# Side-chain preferences of a minibinder against glutaredoxin

The surface of glutaredoxin considered here spans a helical segment, the neighbouring β-strands and the loops beside them. The binder is a helical miniprotein of 74 residues.

Target sequence: MKRVVLYVADKCPHCKEAQRYLDSKGIKYRLTNAKMQRGRKELEAIGARSVPVLKIGDQMMAGWNQKNFDKMYNS

Starting binder sequence: SSEEADPDDAADIIKILVSQGNYEAAWKYVKDFAKENGIEMMAEVAIRLAEKYPDDEDIKTMVKIIKEYLKAQQ

Computed backbone of the complex, before any changes:
């Protein structure tokens, strides 16, 4: 089972869309916010410029796209 | 708390950076992580890297470099 981290910010509709999808599928994930030190440093480390970002095992998804998420998560 | 480091997540971040060829960024992440969370936690990350990616030659090299770095920090 792949480990999922969802990186979000406040007032982020696409972040909420991603979160709703993960919740609806019962997929466990760590939620971290870019305003928090851990979230900010992790986003900086991977070179992300905006949210949402998902870490799916050893892969990164910039932005939310359900089809792309399903492909990465199930691969 | 959400601020607590997770060595599995850190290992995955290092793997992502190494897979992208971003070795300088991976190394910066290692040094920053060790400074923030301590050398014992970074040693845990090195163990997780070796466990999760045992056949990745770039990761094996990174683990060796991490171990040498941590030894120098004692």
């Amino acid at each position: 089972m792949k480990r999922v981290v969802l990186y979000v910010a406040d007032k982020c509709p696409h972040c909420k869309e991603a979160q709703r999808y993960l919740d609806s599928k019962g997929i466990k994930y760590r939620l971290t916010n870019a305003k928090m030190q851990r979230g900010r440093k992790e986003l900086e480390a991977i070179g992300a410029r905006s949210v949402p970002v998902l870490k799916i095992g050893d892969q990164m998804m910039a932005g939310w796209n359900q089809k792309n998420f399903d492909k990465m998560y199930n691969s | 708390s959400s601020e607590e480091a997770d060595p599995d997540d850190a290992a995955d971040i290092i793997k992502i950076l190494v897979s992208q060829g971003n070795y300088e960024a991976a190394w910066k992440y290692v040094k920053d992580f060790a400074k923030e969370n301590g050398i014992e936690m970074m040693a845990e990350v090195a163990i997780r890297l070796a466990e999760k990616y045992p056949d990745d030659e770039d990761i094996k090299t990174m683990v060796k470099i991490i171990k040498e770095y941590l030894k120098a920090q004692q």

Each trial makes an edit to the working design, meaning the best binder so far, and compares the variant with it. Every gain, loss and neutral effect described here, like every structure, is computed rather than measured.

## 1. Lys15→Arg

Binder Lys15 lies in the first helix. Its contacts are unknown, because the starting design cannot be placed reliably on the target. Bearing Lys15→Arg, the binder is predicted to bind with about the same strength, and the edit is not kept. Placement remains uncertain, and exchanging one long cation for another probably alters little.

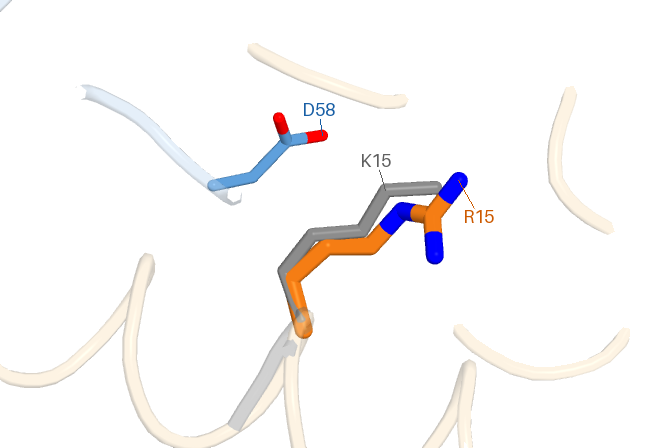
Lys15→Arg near target Asp58, with the old side chain gray, the new one orange and the target blue. Only one of the repeated predictions is pictured each time, with dashes for its possible hydrogen bonds; the text follows the consensus of the predictions, so the two can differ.

## 2. Ala25→Lys

In the binder's second helix, Ala25, also without assignable contacts, gives way to a long, charged lysine. The prediction for Ala25→Lys: essentially no change in binding. No dependable binding mode emerges, and the working design keeps alanine.

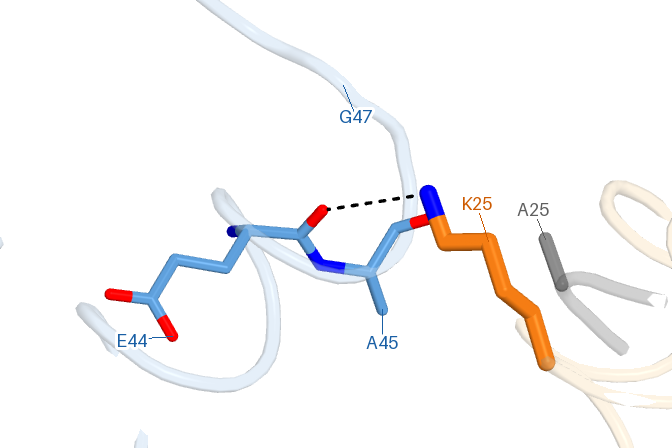
Ala25→Lys with target Glu44, Ala45 and Gly47.

## 3. Asp12→Lys

This edit reverses the charge of binder Asp12, a first-helix residue with no established partners. In terms of predicted binding, Asp12→Lys makes the binder inferior to the working design. The complex is still unresolved, so a preference for negative charge here is only a tentative inference.

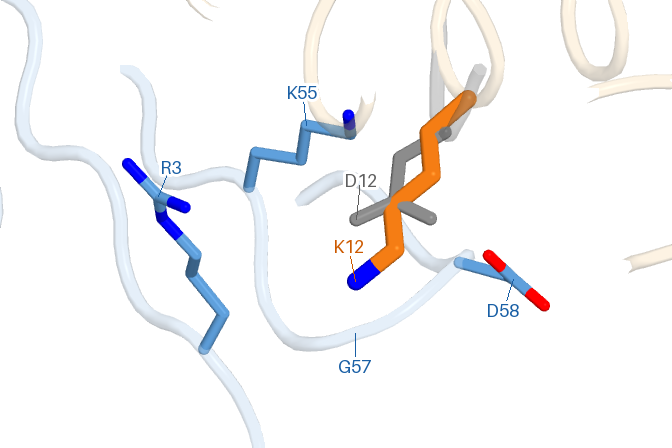
Asp12→Lys with target Arg3, Lys55, Gly57 and Asp58.

## 4. Glu3→Lys

Glu3, in the binder's N-terminal loop, likewise changes from acid to base. The Glu3→Lys substitution reduces computed affinity for the target and is discarded. Neither version has a trustworthy placement, so no contact explains the loss.

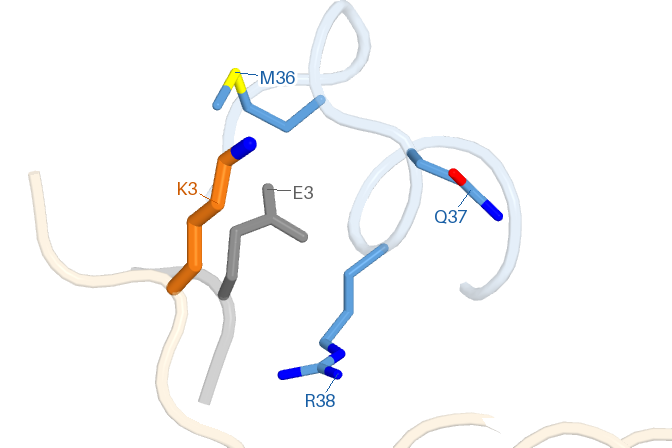
Glu3→Lys with target Met36, Gln37 and Arg38.

## 5. Ile13→Val

Valine shortens binder Ile13, in the first helix, by one carbon while keeping its branched, nonpolar character. With Ile13→Val, the binder is expected to bind less strongly, and isoleucine stays. Contacts are undefined before and after, but the position may need the full bulk of isoleucine.

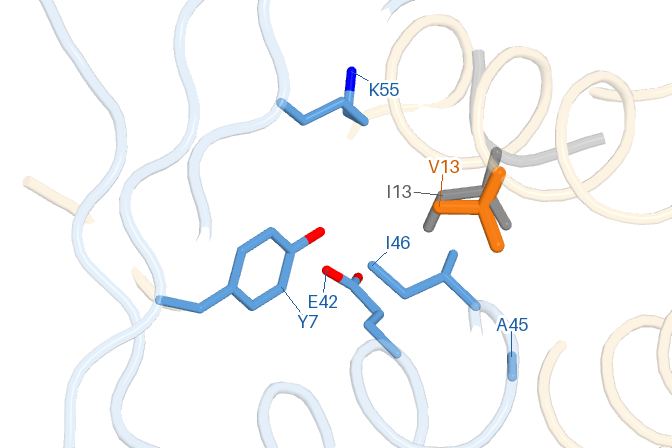
Ile13→Val with target Tyr7, Glu42, Ala45, Ile46 and Lys55.

## 6. Ile16→Asn

One helical turn further on, binder Ile16 becomes a small polar amide. The computed result of Ile16→Asn: a worse binder, which is set aside. Loss of hydrophobic surface is a plausible cause, as is asparagine's poor fit to helices, though no reliable complex is available to distinguish them.

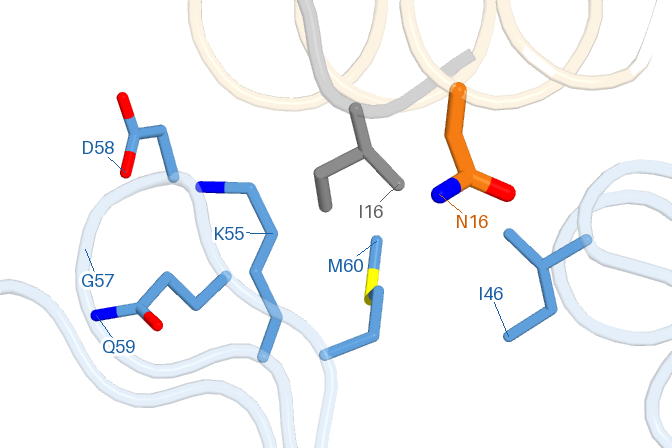
Ile16→Asn with target Ile46, Lys55, Asp58, Gln59 and Met60.

## 7. Asp12→Glu

Binder Asp12, whose partners are undetermined, is lengthened by a methylene group and keeps its charge. In modelled binding, Asp12→Glu makes the binder far superior to the working design, and the edit is carried forward.

The binder now takes up a well-defined position. Its Glu12 forms a salt bridge with target Lys55 and lies against that residue, Gly57 and Asp58. The longer side chain probably brings the carboxylate within reach of the target's amine, which would also account for the poor showing of lysine at this position.

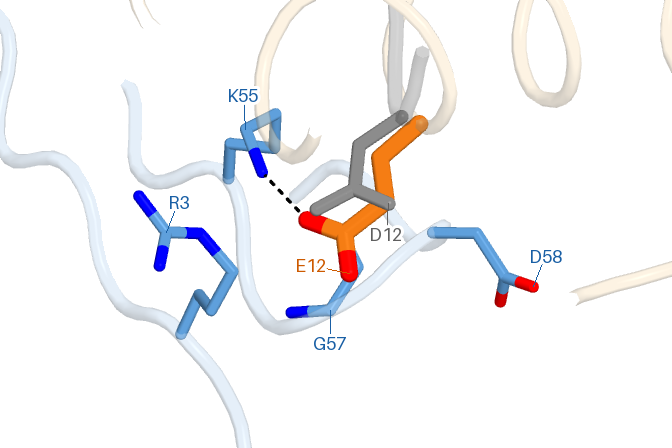
Asp12→Glu with target Arg3, Lys55, Gly57 and Asp58.

## 8. Glu4→Pro

Proline replaces binder Glu4, a loop residue whose backbone hydrogen-bonds to target Arg38. The substitution lowers predicted affinity and is not retained. The hydrogen bond survives, but binder Tyr29 loses its contact with target Ala45. A stiffer loop or the missing charge may shift how the binder sits, with effects reaching the second helix.

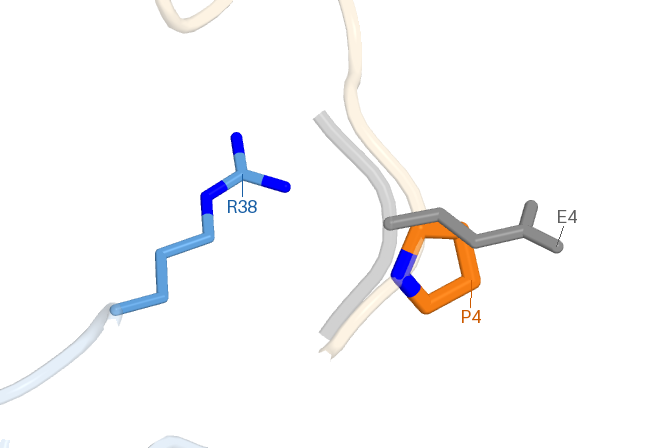
Glu4→Pro with target Arg38.

## 9. Ile13→Gln

Binder Ile13, which in the working design rests against target Glu42 and Lys55, becomes glutamine. Bearing Ile13→Gln, the binder is predicted to bind far less strongly, and the edit is rejected. The variant has no settled position on the target. Although both target residues end in charges, their stems are hydrocarbon, and isoleucine presumably fits against these better than a flexible amide does.

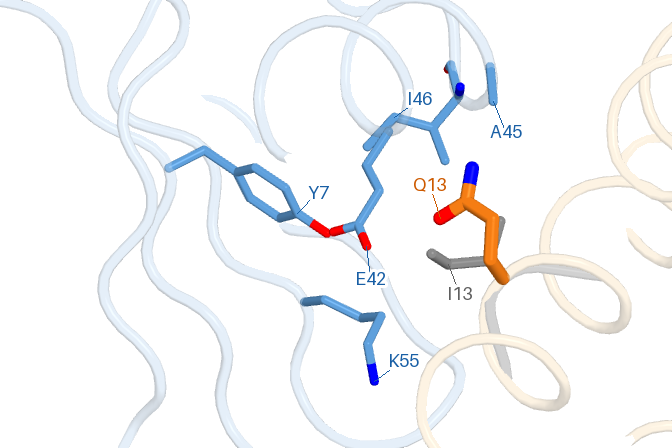
Ile13→Gln, laid onto the earlier design's pose, with target Tyr7, Glu42, Ile46 and Lys55.

## 10. Glu36→Asp

Binder Glu36, in the second helix, lies against target Lys41 and forms a salt bridge with it, and aspartate offers the same charge on a shorter stem. The prediction for Glu36→Asp: a better binder, which becomes the working design. Asp36 keeps the salt bridge but gives up the packing. The contacts alone do not explain the gain, although a shorter side chain may sacrifice less freedom in forming the pair.

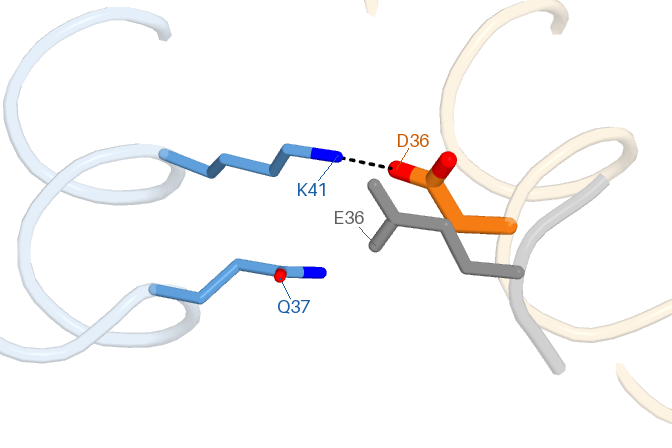
Glu36→Asp with target Gln37 and Lys41.

## 11. Ile16→Glu

Glutamate replaces binder Ile16, which is in contact with target Lys55, Asp58 and Gln59. In terms of expected binding, Ile16→Glu leaves the binder far inferior to the working design, and its placement becomes unreliable. As with asparagine, a polar group probably cannot stand in for nonpolar packing here, and repulsion from target Asp58 may add to the cost.

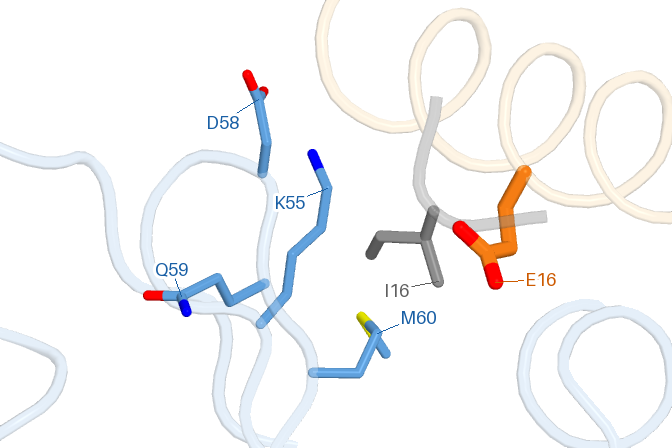
Ile16→Glu with target Lys55, Asp58, Gln59 and Met60.

## 12. Ile13→Tyr

Binder Ile13, seated against target Glu42 and Lys55, is exchanged for an aromatic residue. The Ile13→Tyr substitution sharply reduces modelled affinity and is dropped. No credible arrangement of the complex remains. The long, rigid ring may not fit the space that isoleucine occupies, suggesting that shape matters alongside hydrophobicity.

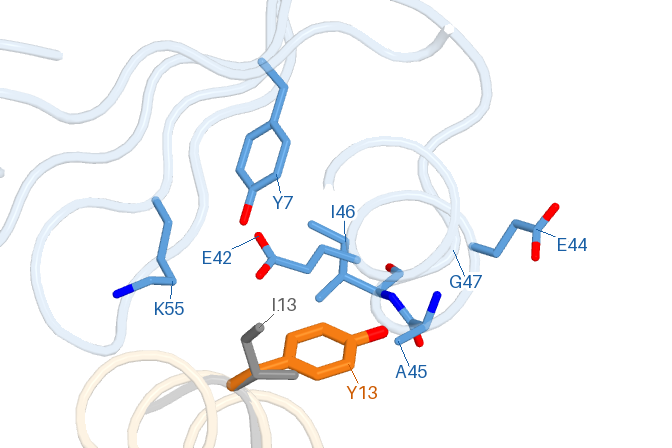
Ile13→Tyr, superimposed on the earlier design's pose, with target Tyr7, Glu42, Ala45, Ile46 and Lys55.

## 13. Ile13→Arg

Arginine puts a positive charge where binder Ile13 meets target Glu42 and Lys55. Carrying Ile13→Arg, the binder is computed to bind much more weakly, so isoleucine is retained. The variant cannot be positioned with confidence. Any attraction to target Glu42 is apparently outweighed by the cost of enclosing a large cation near Lys55. Together with valine, glutamine and tyrosine, this points to a closely fitted aliphatic site.

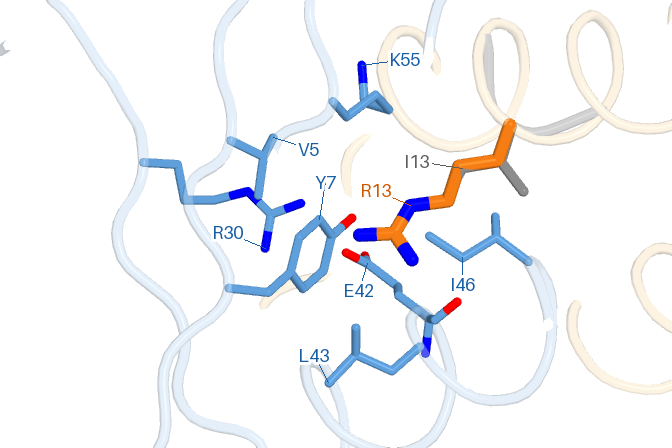
Ile13→Arg, laid onto the earlier design's pose, with target Tyr7, Arg30, Glu42 and Lys55.

## 14. Ala5→Asn

Ala5, in the binder's N-terminal loop, only grazes target Arg38 and is here changed to asparagine. The modelled result of Ala5→Asn: a far worse binder, which is not kept. The complex loses its defined geometry, an effect that so marginal a contact does not explain.

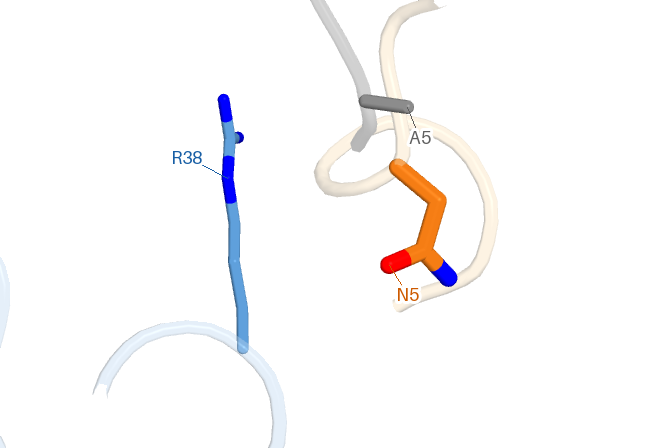
Ala5→Asn with target Arg38.

## 15. Ala5→Pro

The same binder alanine, at the fringe of target Arg38, becomes proline. In predicted binding, Ala5→Pro puts the binder roughly on par with the working design, which stays unchanged. Pro5 brushes target Arg38 just as lightly. Tolerance of proline but not asparagine may reflect the loop's conformation more than any direct contact.

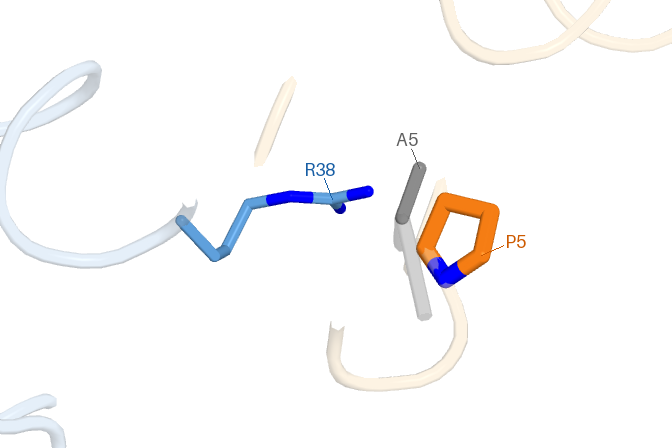
Ala5→Pro with target Arg38.

## 16. Leu17→Asp

Aspartate replaces binder Leu17, a first-helix residue that sits against target Ala45 and Ile46. The substitution greatly reduces predicted affinity and is discarded. The binder no longer has a clear binding mode, probably because a carboxylate beside these nonpolar side chains would shed water without gaining a partner.

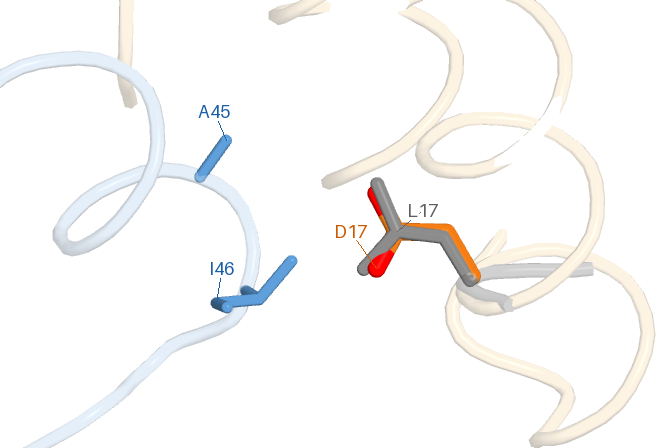
Leu17→Asp, superimposed on the earlier design's pose, with target Ala45 and Ile46.

## 17. Leu17→Ala

Binder Leu17, with its contacts to target Ala45 and Ile46, is cut back to a methyl group. Bearing Leu17→Ala, the binder is predicted to bind far more strongly, and the edit joins the working design.

Ala17 itself scarcely reaches target Ala45, but contacts form elsewhere. Binder Ile16 now meets target Ile46, binder Gln20 hydrogen-bonds to the backbone of that residue, and binder Lys28 forms a salt bridge with target Glu44. Packing is lost between binder Glu3 and target Met36, and between binder Asp9 and target Lys55. Leucine may have acted as a wedge, whereas alanine lets the helices settle closer without the charge that aspartate brings.

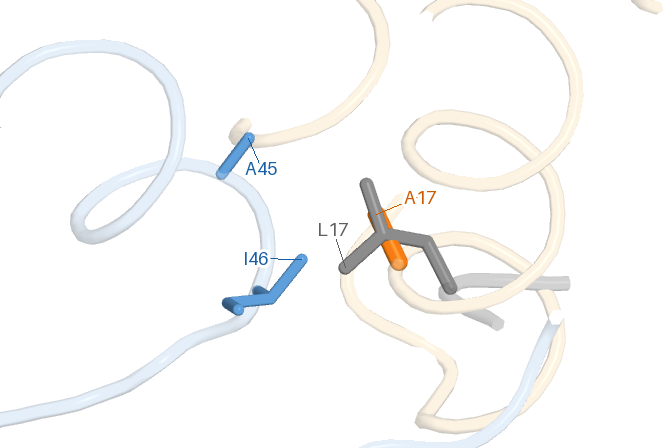
Leu17→Ala with target Ala45 and Ile46.

## 18. Glu12→Ile

Isoleucine replaces binder Glu12, which pairs with target Lys55 and also touches Gly57 and Asp58. The computed outcome of Glu12→Ile: a much worse binder, so glutamate stays.

Ile12 still lies against target Lys55 and Asp58, but the salt bridge and the Gly57 contact are gone. Binder Asp8, Lys15 and Ile16 lose their packing with target Arg3, Asp58 and Gln59 respectively, while binder Gln20 gains packing with target Ile46. Across the variants tried, this position appears to need both negative charge and reach.

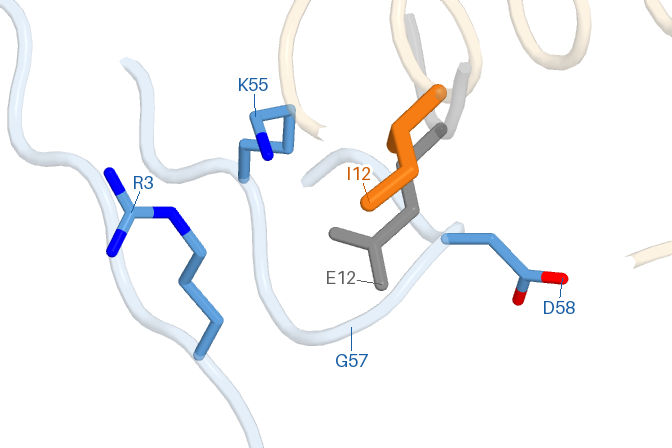
Glu12→Ile with target Arg3, Lys55, Gly57 and Asp58.

## 19. Asp9→Tyr

Binder Asp9, in the first helix, forms salt bridges with target Arg3, Arg30 and Lys55, and is changed to tyrosine. In modelled binding, Asp9→Tyr makes the binder inferior to the working design, and the edit is not adopted.

Tyr9 contacts target Arg3, Val5, Glu42 and Lys55 and hydrogen-bonds to Glu42. Binder Glu3 takes over the salt bridges to target Arg3 and Arg30, and binder Glu4 trades its backbone hydrogen bond to target Arg38 for packing. Binder Asp8 and Glu12 lose their packing with target Arg3 and Lys55 respectively. The new contacts seemingly fail to replace a compact carboxylate within a basic cluster.

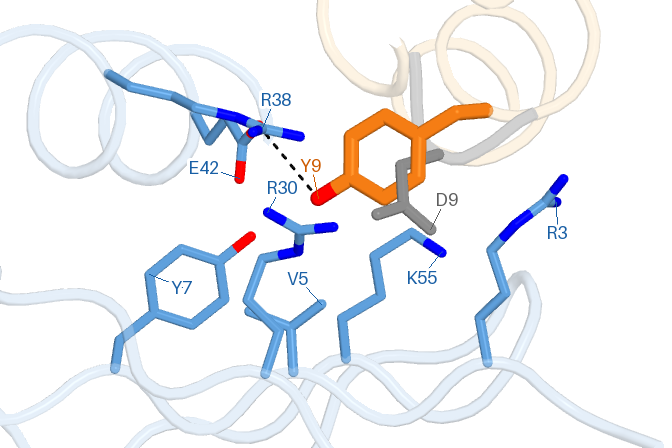
Asp9→Tyr with target Arg3, Val5, Arg30, Glu42 and Lys55.

## The best design and what the target favours

The best design overall carries Asp12→Glu + Leu17→Ala + Glu36→Asp. It is predicted to bind far better than the starting design, and its interface is modelled with confidence.

Final binder sequence: SSEEADPDDAAEIIKIAVSQGNYEAAWKYVKDFAKDNGIEMMAEVAIRLAEKYPDDEDIKTMVKIIKEYLKAQQ

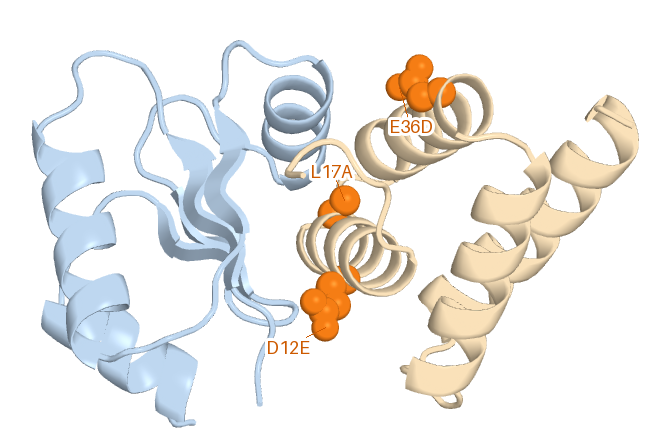
The final complex, with the target pale blue, the binder pale orange and the side chains that differ from the start as orange spheres.

The predictions favour a first helix that combines acidic and aliphatic side chains. Binder position 9 is best served by aspartate facing target Arg3, Arg30 and Lys55, and position 12 by glutamate, long enough to pair with target Lys55. Isoleucine is preferred at binder position 13, against target Glu42 and Lys55, and at position 16, against target Ile46, Lys55 and Asp58 to Met60. At binder position 17, a small alanine is favoured beside target Ala45.

The second helix adds charge pairs, with binder Lys28 meeting target Glu44, and aspartate preferred to glutamate at binder position 36 opposite target Lys41. The favoured length of an acidic side chain thus depends on its site.

The predictions argue against removing the acids at binder positions 9 and 12, making 13 or 16 polar, resizing 13, or placing bulk or negative charge at 17. The binder's N-terminal loop also calls for care, since lysine at 3, proline at 4 and asparagine at 5 all lower computed binding, although proline at 5 is tolerated.